Mutations in a minibinder against a Methanobacterium HEAT repeat protein

The target is a HEAT repeat domain-containing protein from Methanobacterium.

Target sequence: MQAYLMGESRDPAYIPHLCEAVHDANGNVRRLSASALGKIKNPNGLDALISLLDDDKHQVRQYAAKSLGMIGDVRALPYLLKTSQDPVYYVKDSAQNAIKKIREKLTSKI

Starting binder sequence: MSKAVRKVKRIAKTHVTLAKNGMSKKTVAKLFDSLIESVDETLSGKEANKAIDLIDEAHEEVHELN

Here is the predicted structure of the unmutated complex.
């Protein structure tokens, strides 16, 4: 709940707290923190989200990929390309959608 | 099991049934995402954790479909 509200606020002041929470023992806390970082859309959450692409819980990997797509930083692409081969279809799909969003953002700047 | 968690279980089971009856996995994944968001908005603590676990189990069942 607390991480959910931090994401809804879109306030980057919560990023240090959320980056700590991505290491929580509870996978739902990690997923919520990944989701909140995506809603804030700030590159300072990038490294934490990349680390979650290797999480053992499917929902955590899924939401990390989704949030990386929301941030739209090209540095995520090599890691998302690996995740686009994830055996779990909704993780794979989330990574593919994130890659599409990042690439579209790059081409719209040209 | 609380009333709210029972409702989530019913909705998650409906998503599995839709997948079994031909709804694409991609569309069903969006339904599961919407259900997760509803839980995050409205539940907390043990209720939220149990609801998320039920959604995870249901989505895994869809993943295992041919």
């Amino acid at each position: 709940m607390q991480a959910y509200l931090m994401g809804e606020s879109r306030d980057p002041a919560y990023i240090p707290h959320l980056c700590e929470a991505v290491h929580d023992a509870n996978g739902n806390v990690r997923r919520l923190s990944a989701s909140a970082l995506g809603k804030i859309k700030n590159p300072n959450g990038l490294d934490a989200l990349i680390s979650l692409l290797d999480d053992d819980k499917h929902q955590v990997r899924q939401y990390a990929a989704k949030s990386l797509g929301m941030i739209g930083d090209v540095r995520a692409l090599p890691y998302l390309l690996k995740t686009s081969q994830d055996p779990v279809y909704y993780v794979k799909d989330s990574a593919q959608n994130a890659i599409k969003k990042i690439r579209e953002k790059l081409t719209s700047k040209i | 099991m609380s009333k709210a968690v029972r409702k989530v279980k019913r909705i998650a089971k409906t998503h599995v049934t839709l997948a079994k009856n031909g709804m694409s996995k991609k569309t069903v994944a969006k339904l599961f995402d919407s259900l997760i968001e509803s839980v995050d908005e409205t539940l907390s603590g043990k209720e939220a954790n149990k609801a998320i676990d039920l959604i995870d189990e249901a989505h895994e069942e869809v993943h295992e479909l041919n």

All structures and binding effects described here are computed predictions, and none should be taken as a laboratory result.

Variant 1. The starting design is the first reference, and the mutation is L43I, in a binder loop where the leucine only grazes the target's M1. The variant is a poorer predicted binder and is not kept. I43 has no stable target contact, and the binder's E37 loses its salt bridge to target K39 while moving away from the like-charged target E8. Branching closer to the backbone may shift the loop and the adjoining helix.

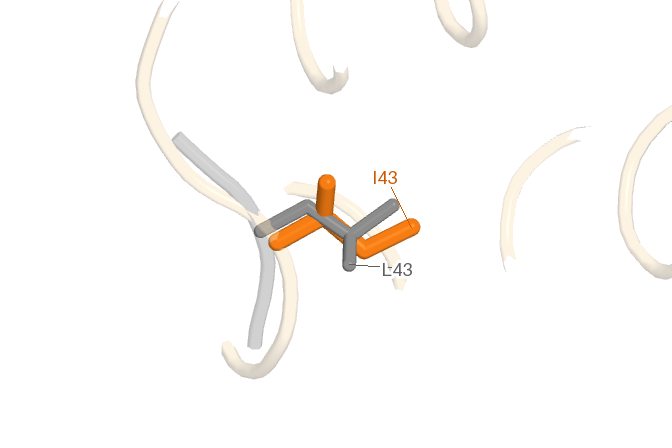
L43I, with no target residue near enough to draw; in the close-ups the old side chain is gray, the new one orange and any target residues blue. The close-ups each come from a single predicted structure, whose polar contacts are dashed; the description keeps to bonds found in a majority of the models.

Variant 2. V62I adds a methylene to a helix 3 valine that packs against the target's Y89. The mutation is predicted to weaken binding greatly, so valine stays. I62 has no steady contact, and the binder's H59 loses both its hydrogen bond and its packing with Y89. New contacts form with target H58 and the backbone of target P87, which suggests that the larger side chain pushes helix 3 into a less favorable position.

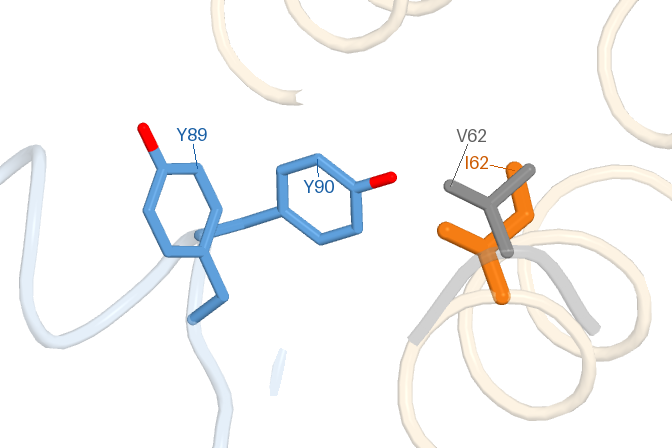
V62I beside target Y89 and Y90.

Variant 3. H63N replaces the next residue of helix 3, a histidine resting on the target's V88 and Y89. This is a better predicted binder and becomes the reference. N63 retains both packing contacts and adds a hydrogen bond to the Y89 backbone, while the binder's A29 now packs on Y89 too. The compact amide probably reaches the main chain more comfortably than the ring does.

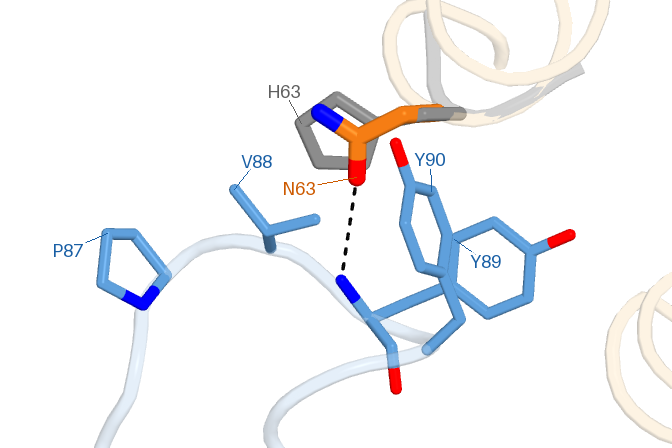
H63N with target P87, V88, Y89 and Y90.

Variant 4. In helix 2, the binder's D33 hydrogen bonds to the target's Q62, and the mutation here is D33Y. It is predicted to be severely damaging and is dropped. The modelled complex is too uncertain for its contacts to be read. One plausible explanation is that an aromatic ring needs more room than this spot against the target helix offers.

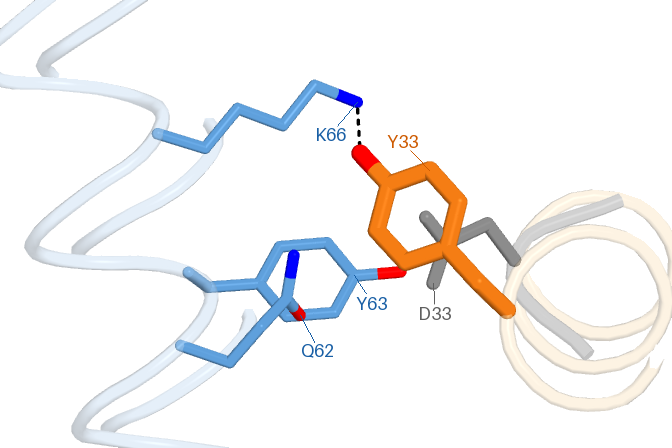
D33Y with target Q62, Y63 and K66.

Variant 5. E37G removes a helix 2 side chain that forms a salt bridge with the target's K39 but also lies near the target's negatively charged E8. The mutation is predicted to be tolerated, with no clear gain, so the reference stands. Glycine makes no lasting contact. The lost attraction and the relieved repulsion may roughly cancel, a reminder to judge a salt bridge along with its surroundings.

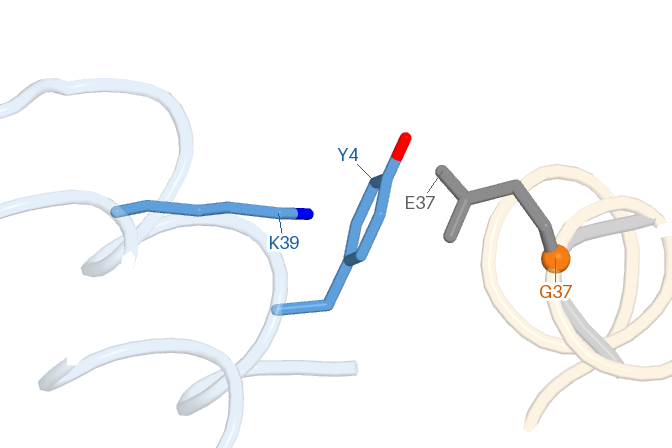
E37G with target Y4 and K39.

Variant 6. K26Y changes a helix 2 lysine that, in the current reference, makes only light contact with the target's D93. The variant is expected to be a weaker binder, and lysine is retained. Y26 does pack against D93, but a neutral ring is probably a poorer neighbor for a carboxylate than a flexible, positively charged chain.

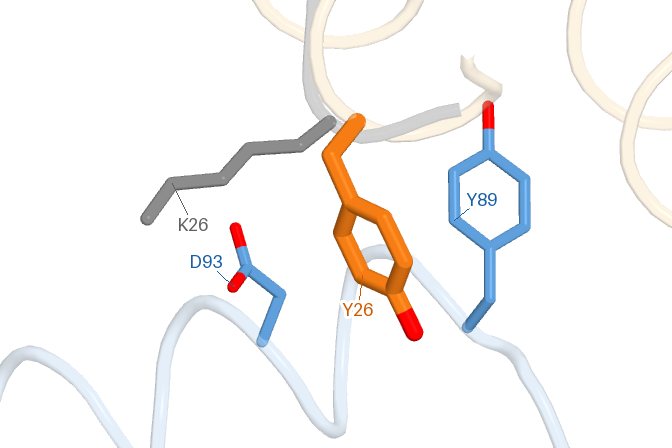
K26Y beside target Y89 and D93.

Variant 7. The binder's E60, in helix 3, hydrogen bonds to the target's H58, and this variant carries E60P. It is a far poorer predicted binder and goes no further. P60 has no stable target contact. The binder's A29 and H59 both let go of target Y89, while its A29 and V62 pick up target Y90 and its D56 bonds to H58. Proline lacks the backbone NH that a helix needs, so the rearrangement likely reflects a distorted helix 3.

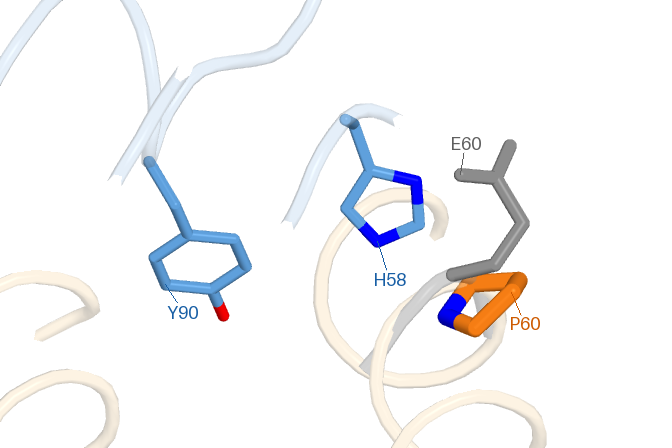
E60P with target H58 and Y90.

Variant 8. A29S adds a hydroxyl to a helix 2 alanine that packs on the target's Y89. Predicted binding is essentially unchanged, and alanine stays. S29 packs on the same tyrosine, and new hydrogen bonds run from the backbone of binder K25 to Y89 and from binder E41 to target Y4. They bring no net benefit, and either small side chain seems to fit.

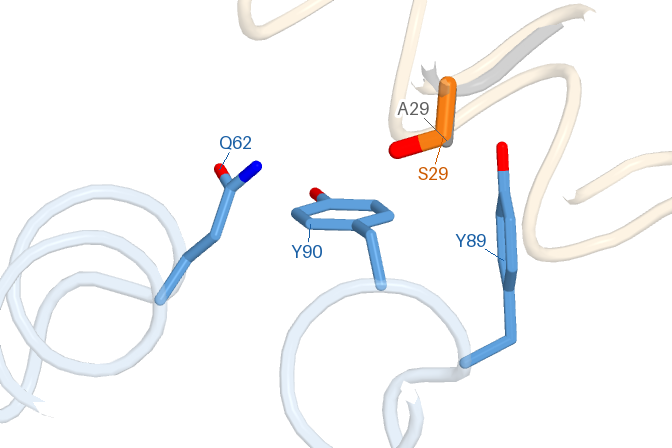
A29S with target Q62, Y89 and Y90.

Variant 9. N63S shortens the binder asparagine that packs on the target's V88 and Y89 and hydrogen bonds to the Y89 backbone. The mutation is predicted to weaken binding, so it is set aside. S63 still touches Y89 but loses V88 and the hydrogen bond. Serine is presumably too short to do both jobs.

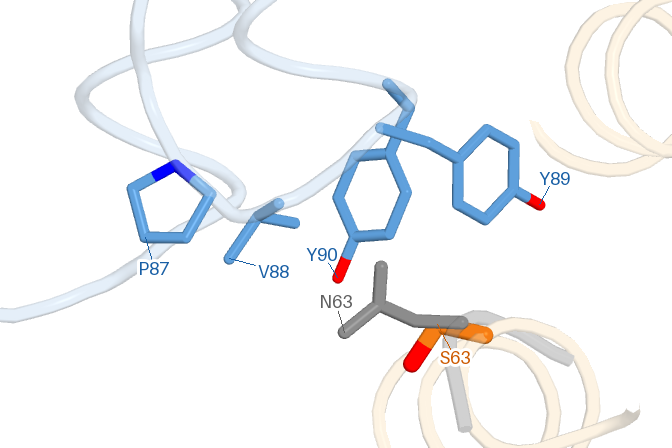
N63S with target P87, V88, Y89 and Y90.

Variant 10. N63Q lengthens that same asparagine by a methylene, keeping the amide that bonds to the target's Y89 backbone. The result is a poorer predicted binder, and N63 remains. Q63 packs on target V88 and Y89 and bonds to the backbones of both P87 and Y89, so the contacts alone do not explain the loss. The longer chain may pay more in strain or lost flexibility than it gains.

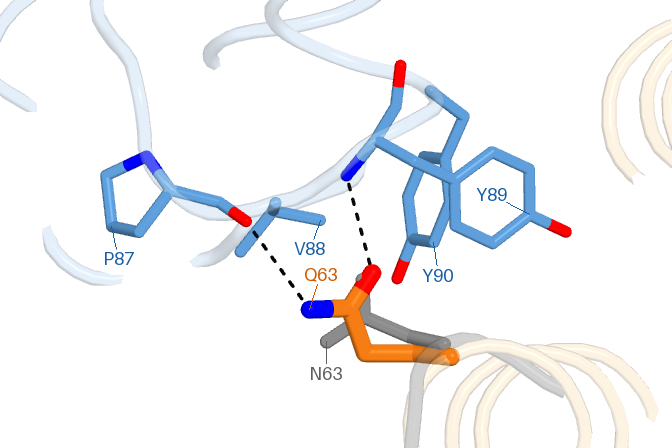
N63Q with target P87, V88, Y89 and Y90.

Variant 11. I52F puts an aromatic ring in helix 3, where the isoleucine packs against the target's loop-adjacent N28. The variant is expected to be a much weaker binder and is discarded. F52 touches N28 and also target R31, the salt bridge partner of the binder's D40. No lost contact accounts for the drop, but the ring may crowd this polar patch.

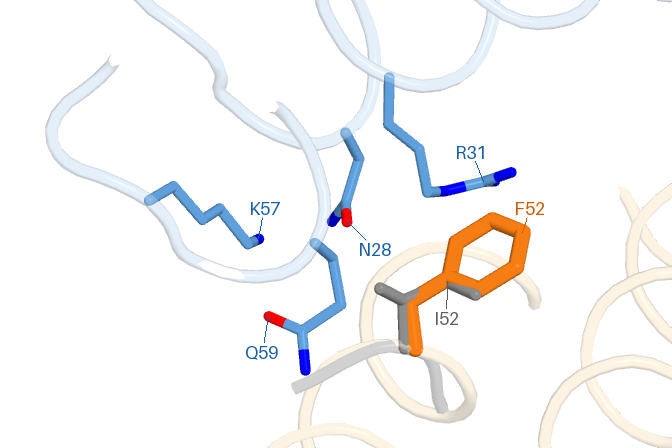
I52F with target N28, R31, K57 and Q59.

Variant 12. T14I lies in the binder's helix 1, where the threonine has no steady contact with the target. The mutation is predicted to be damaging, leaving the reference as it is. I14 does not engage the target either, so the interface offers no explanation. An effect on the packing of the binder's own helices is possible.

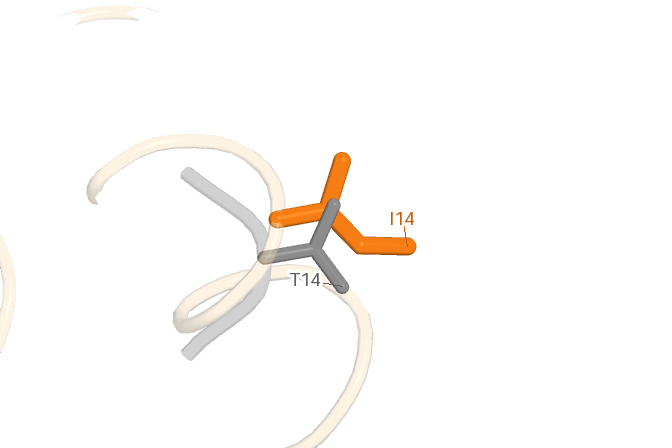
T14I, with no target residue close enough to be shown.

Variant 13. E60M exchanges the helix 3 glutamate that hydrogen bonds to the target's H58 for a flexible, nonpolar side chain. The mutation is predicted to strengthen binding, and the new reference carries it along with H63N. M60 packs against target H58, V88 and Y90. The binder's D56 also gains a hydrogen bond to Y90, and its K25 backbone gains one to target Y89. This patch of rings and a valine apparently rewards nonpolar coverage more than a single polar bond.

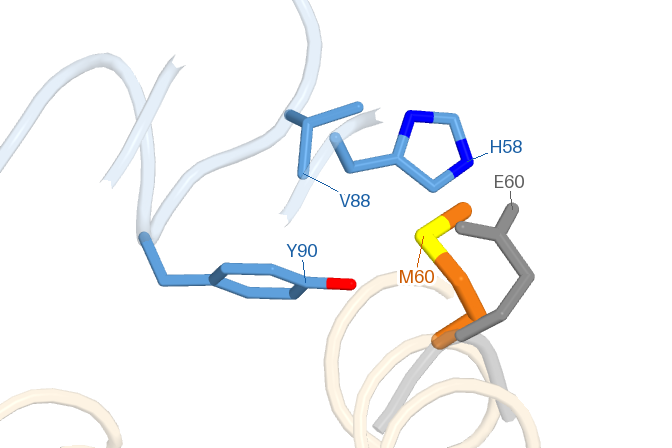
E60M with target H58, V88 and Y90.

Variant 14. H59K replaces a helix 3 histidine that hydrogen bonds to the target's Y89 and packs on both Y89 and Y90. This variant is expected to be a stronger binder and takes over as the reference. K59 gives up Y89 but still packs on Y90, bonds to it through its own backbone, and reaches target Q62 with another hydrogen bond. On the binder, A29 moves from Y89 to Y90, the backbone bond to Y89 passes from K25 to K26, D33 gains a bond to target Y63, and D56 stops packing on target Q59. Lysine probably suits the site because its carbon chain can lie against a ring while its tip finds a polar partner.

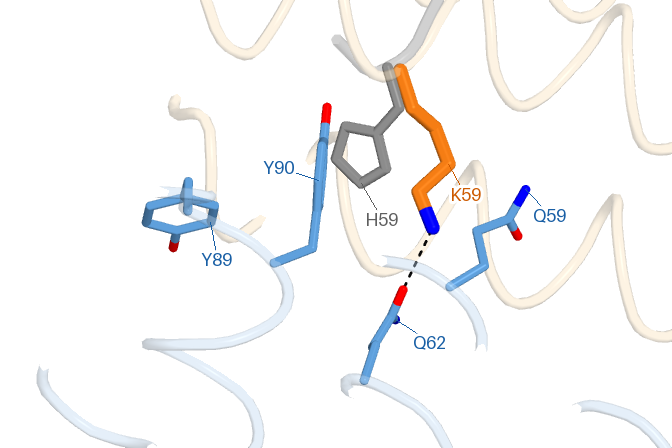
H59K with target Q59, Q62, Y89 and Y90.

Variant 15. N63R installs a long, charged side chain where the binder's asparagine hydrogen bonds to the target's Y89 backbone. It is predicted to weaken binding sharply and is not adopted. R63 only brushes target V88, Y89 and Y90, and the backbone bond is gone. A new bond from binder D56 to target Q59 does not compensate. As with serine and glutamine, the likely problem is a poor match to the reach of asparagine.

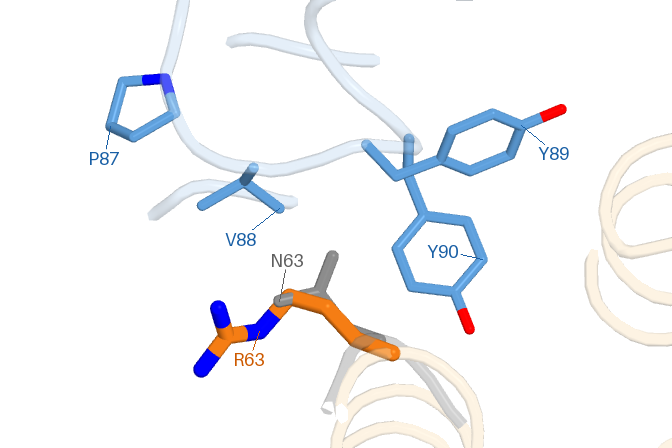
N63R with target P87, V88, Y89 and Y90.

Variant 16. S44D adds a negative charge at a binder loop position that has no stable target contact in the reference. The mutation is predicted to be neutral, so serine stays. D44 forms a hydrogen bond to the target's Q2, but such a bond at the edge of the interface is probably worth little more than the bonds to water it replaces.

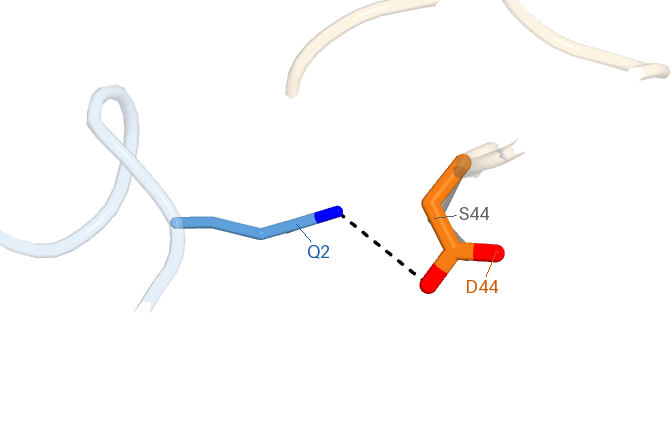
S44D beside target Q2.

Variant 17. D33S trims the helix 2 aspartate, which now hydrogen bonds to both Q62 and Y63 of the target. The change is predicted to be tolerated without improving binding, and the reference is unchanged. S33 makes only faint contact with those residues, while the binder's K59 gains a bond to target Q59. The aspartate's bonds therefore look dispensable or replaceable, which fits bulk being the trouble with D33Y.

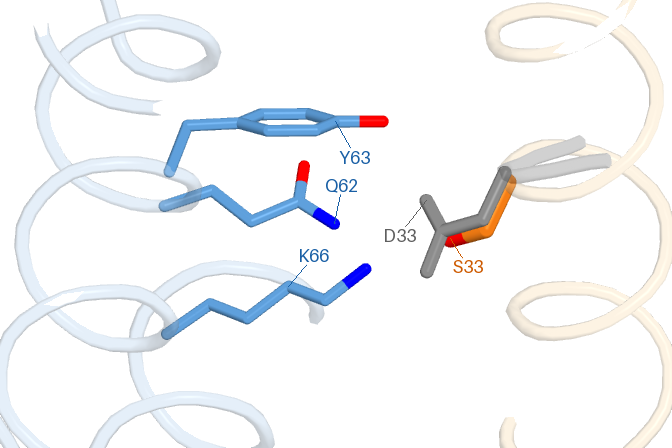
D33S with target Q62, Y63 and K66.

Variant 18. D40N swaps acid for amide at a helix 2 residue that packs on the target's Y4 and L32 and forms a salt bridge with its R31. The variant is a much poorer predicted binder, so aspartate is kept. N40 preserves the packing and still hydrogen bonds to R31, but the charge pairing is lost, as is the contact between binder I52 and target N28. Since the two side chains have nearly the same shape, the negative charge is very likely what matters.

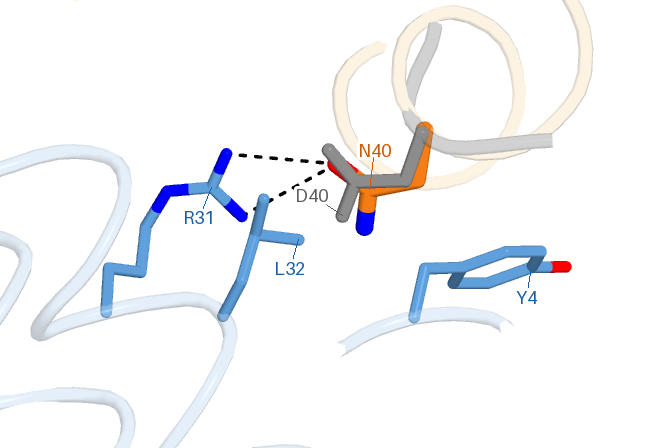
D40N with target Y4, R31 and L32.

The best design overall is variant 14, which combines H63N, E60M and H59K, all in helix 3. It is a far better predicted binder than the starting design, and its interface is modelled with confidence.

Final binder sequence: MSKAVRKVKRIAKTHVTLAKNGMSKKTVAKLFDSLIESVDETLSGKEANKAIDLIDEAKMEVNELN

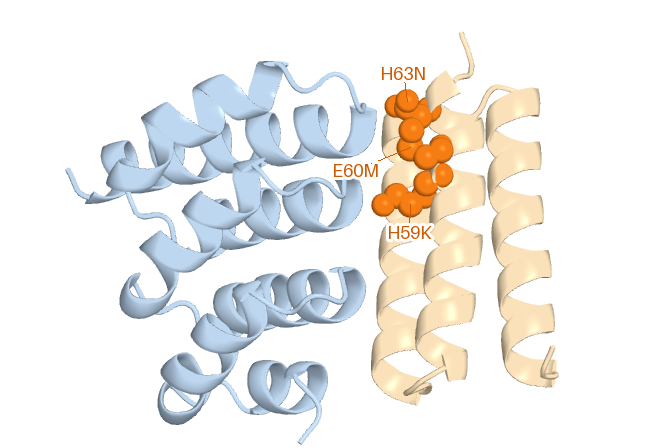
The whole final complex, with the target pale blue, the binder pale orange and the side chains that differ from the start as orange spheres.

For this target, the predictions favor a close fit around its V88, Y89 and Y90, with H58 and Q62 alongside. On the binder, that means a lysine at 59 to lie on Y90 and reach Q62, a flexible nonpolar residue such as methionine at 60 to cover H58 and V88, and asparagine at 63 to bond to the Y89 backbone. Helix 2 supports this region with a small residue at 29 and a lysine at 26 facing target D93. Farther along the interface, the predictions favor a negative charge at binder position 40 opposite target R31, and isoleucine over phenylalanine at 52 against target N28.

Binder positions 37 and 44 look forgiving, as does 33 if it stays small, and extra hydrogen bonds alone do not reliably improve predicted binding. The changes to avoid are aromatic rings at 26, 33 and 52, proline within helix 3, a side chain shorter or longer than asparagine at 63, and loss of the charge at 40. Even modest swaps to isoleucine at 14, 43 and 62 are predicted to cost binding, most of all at 62.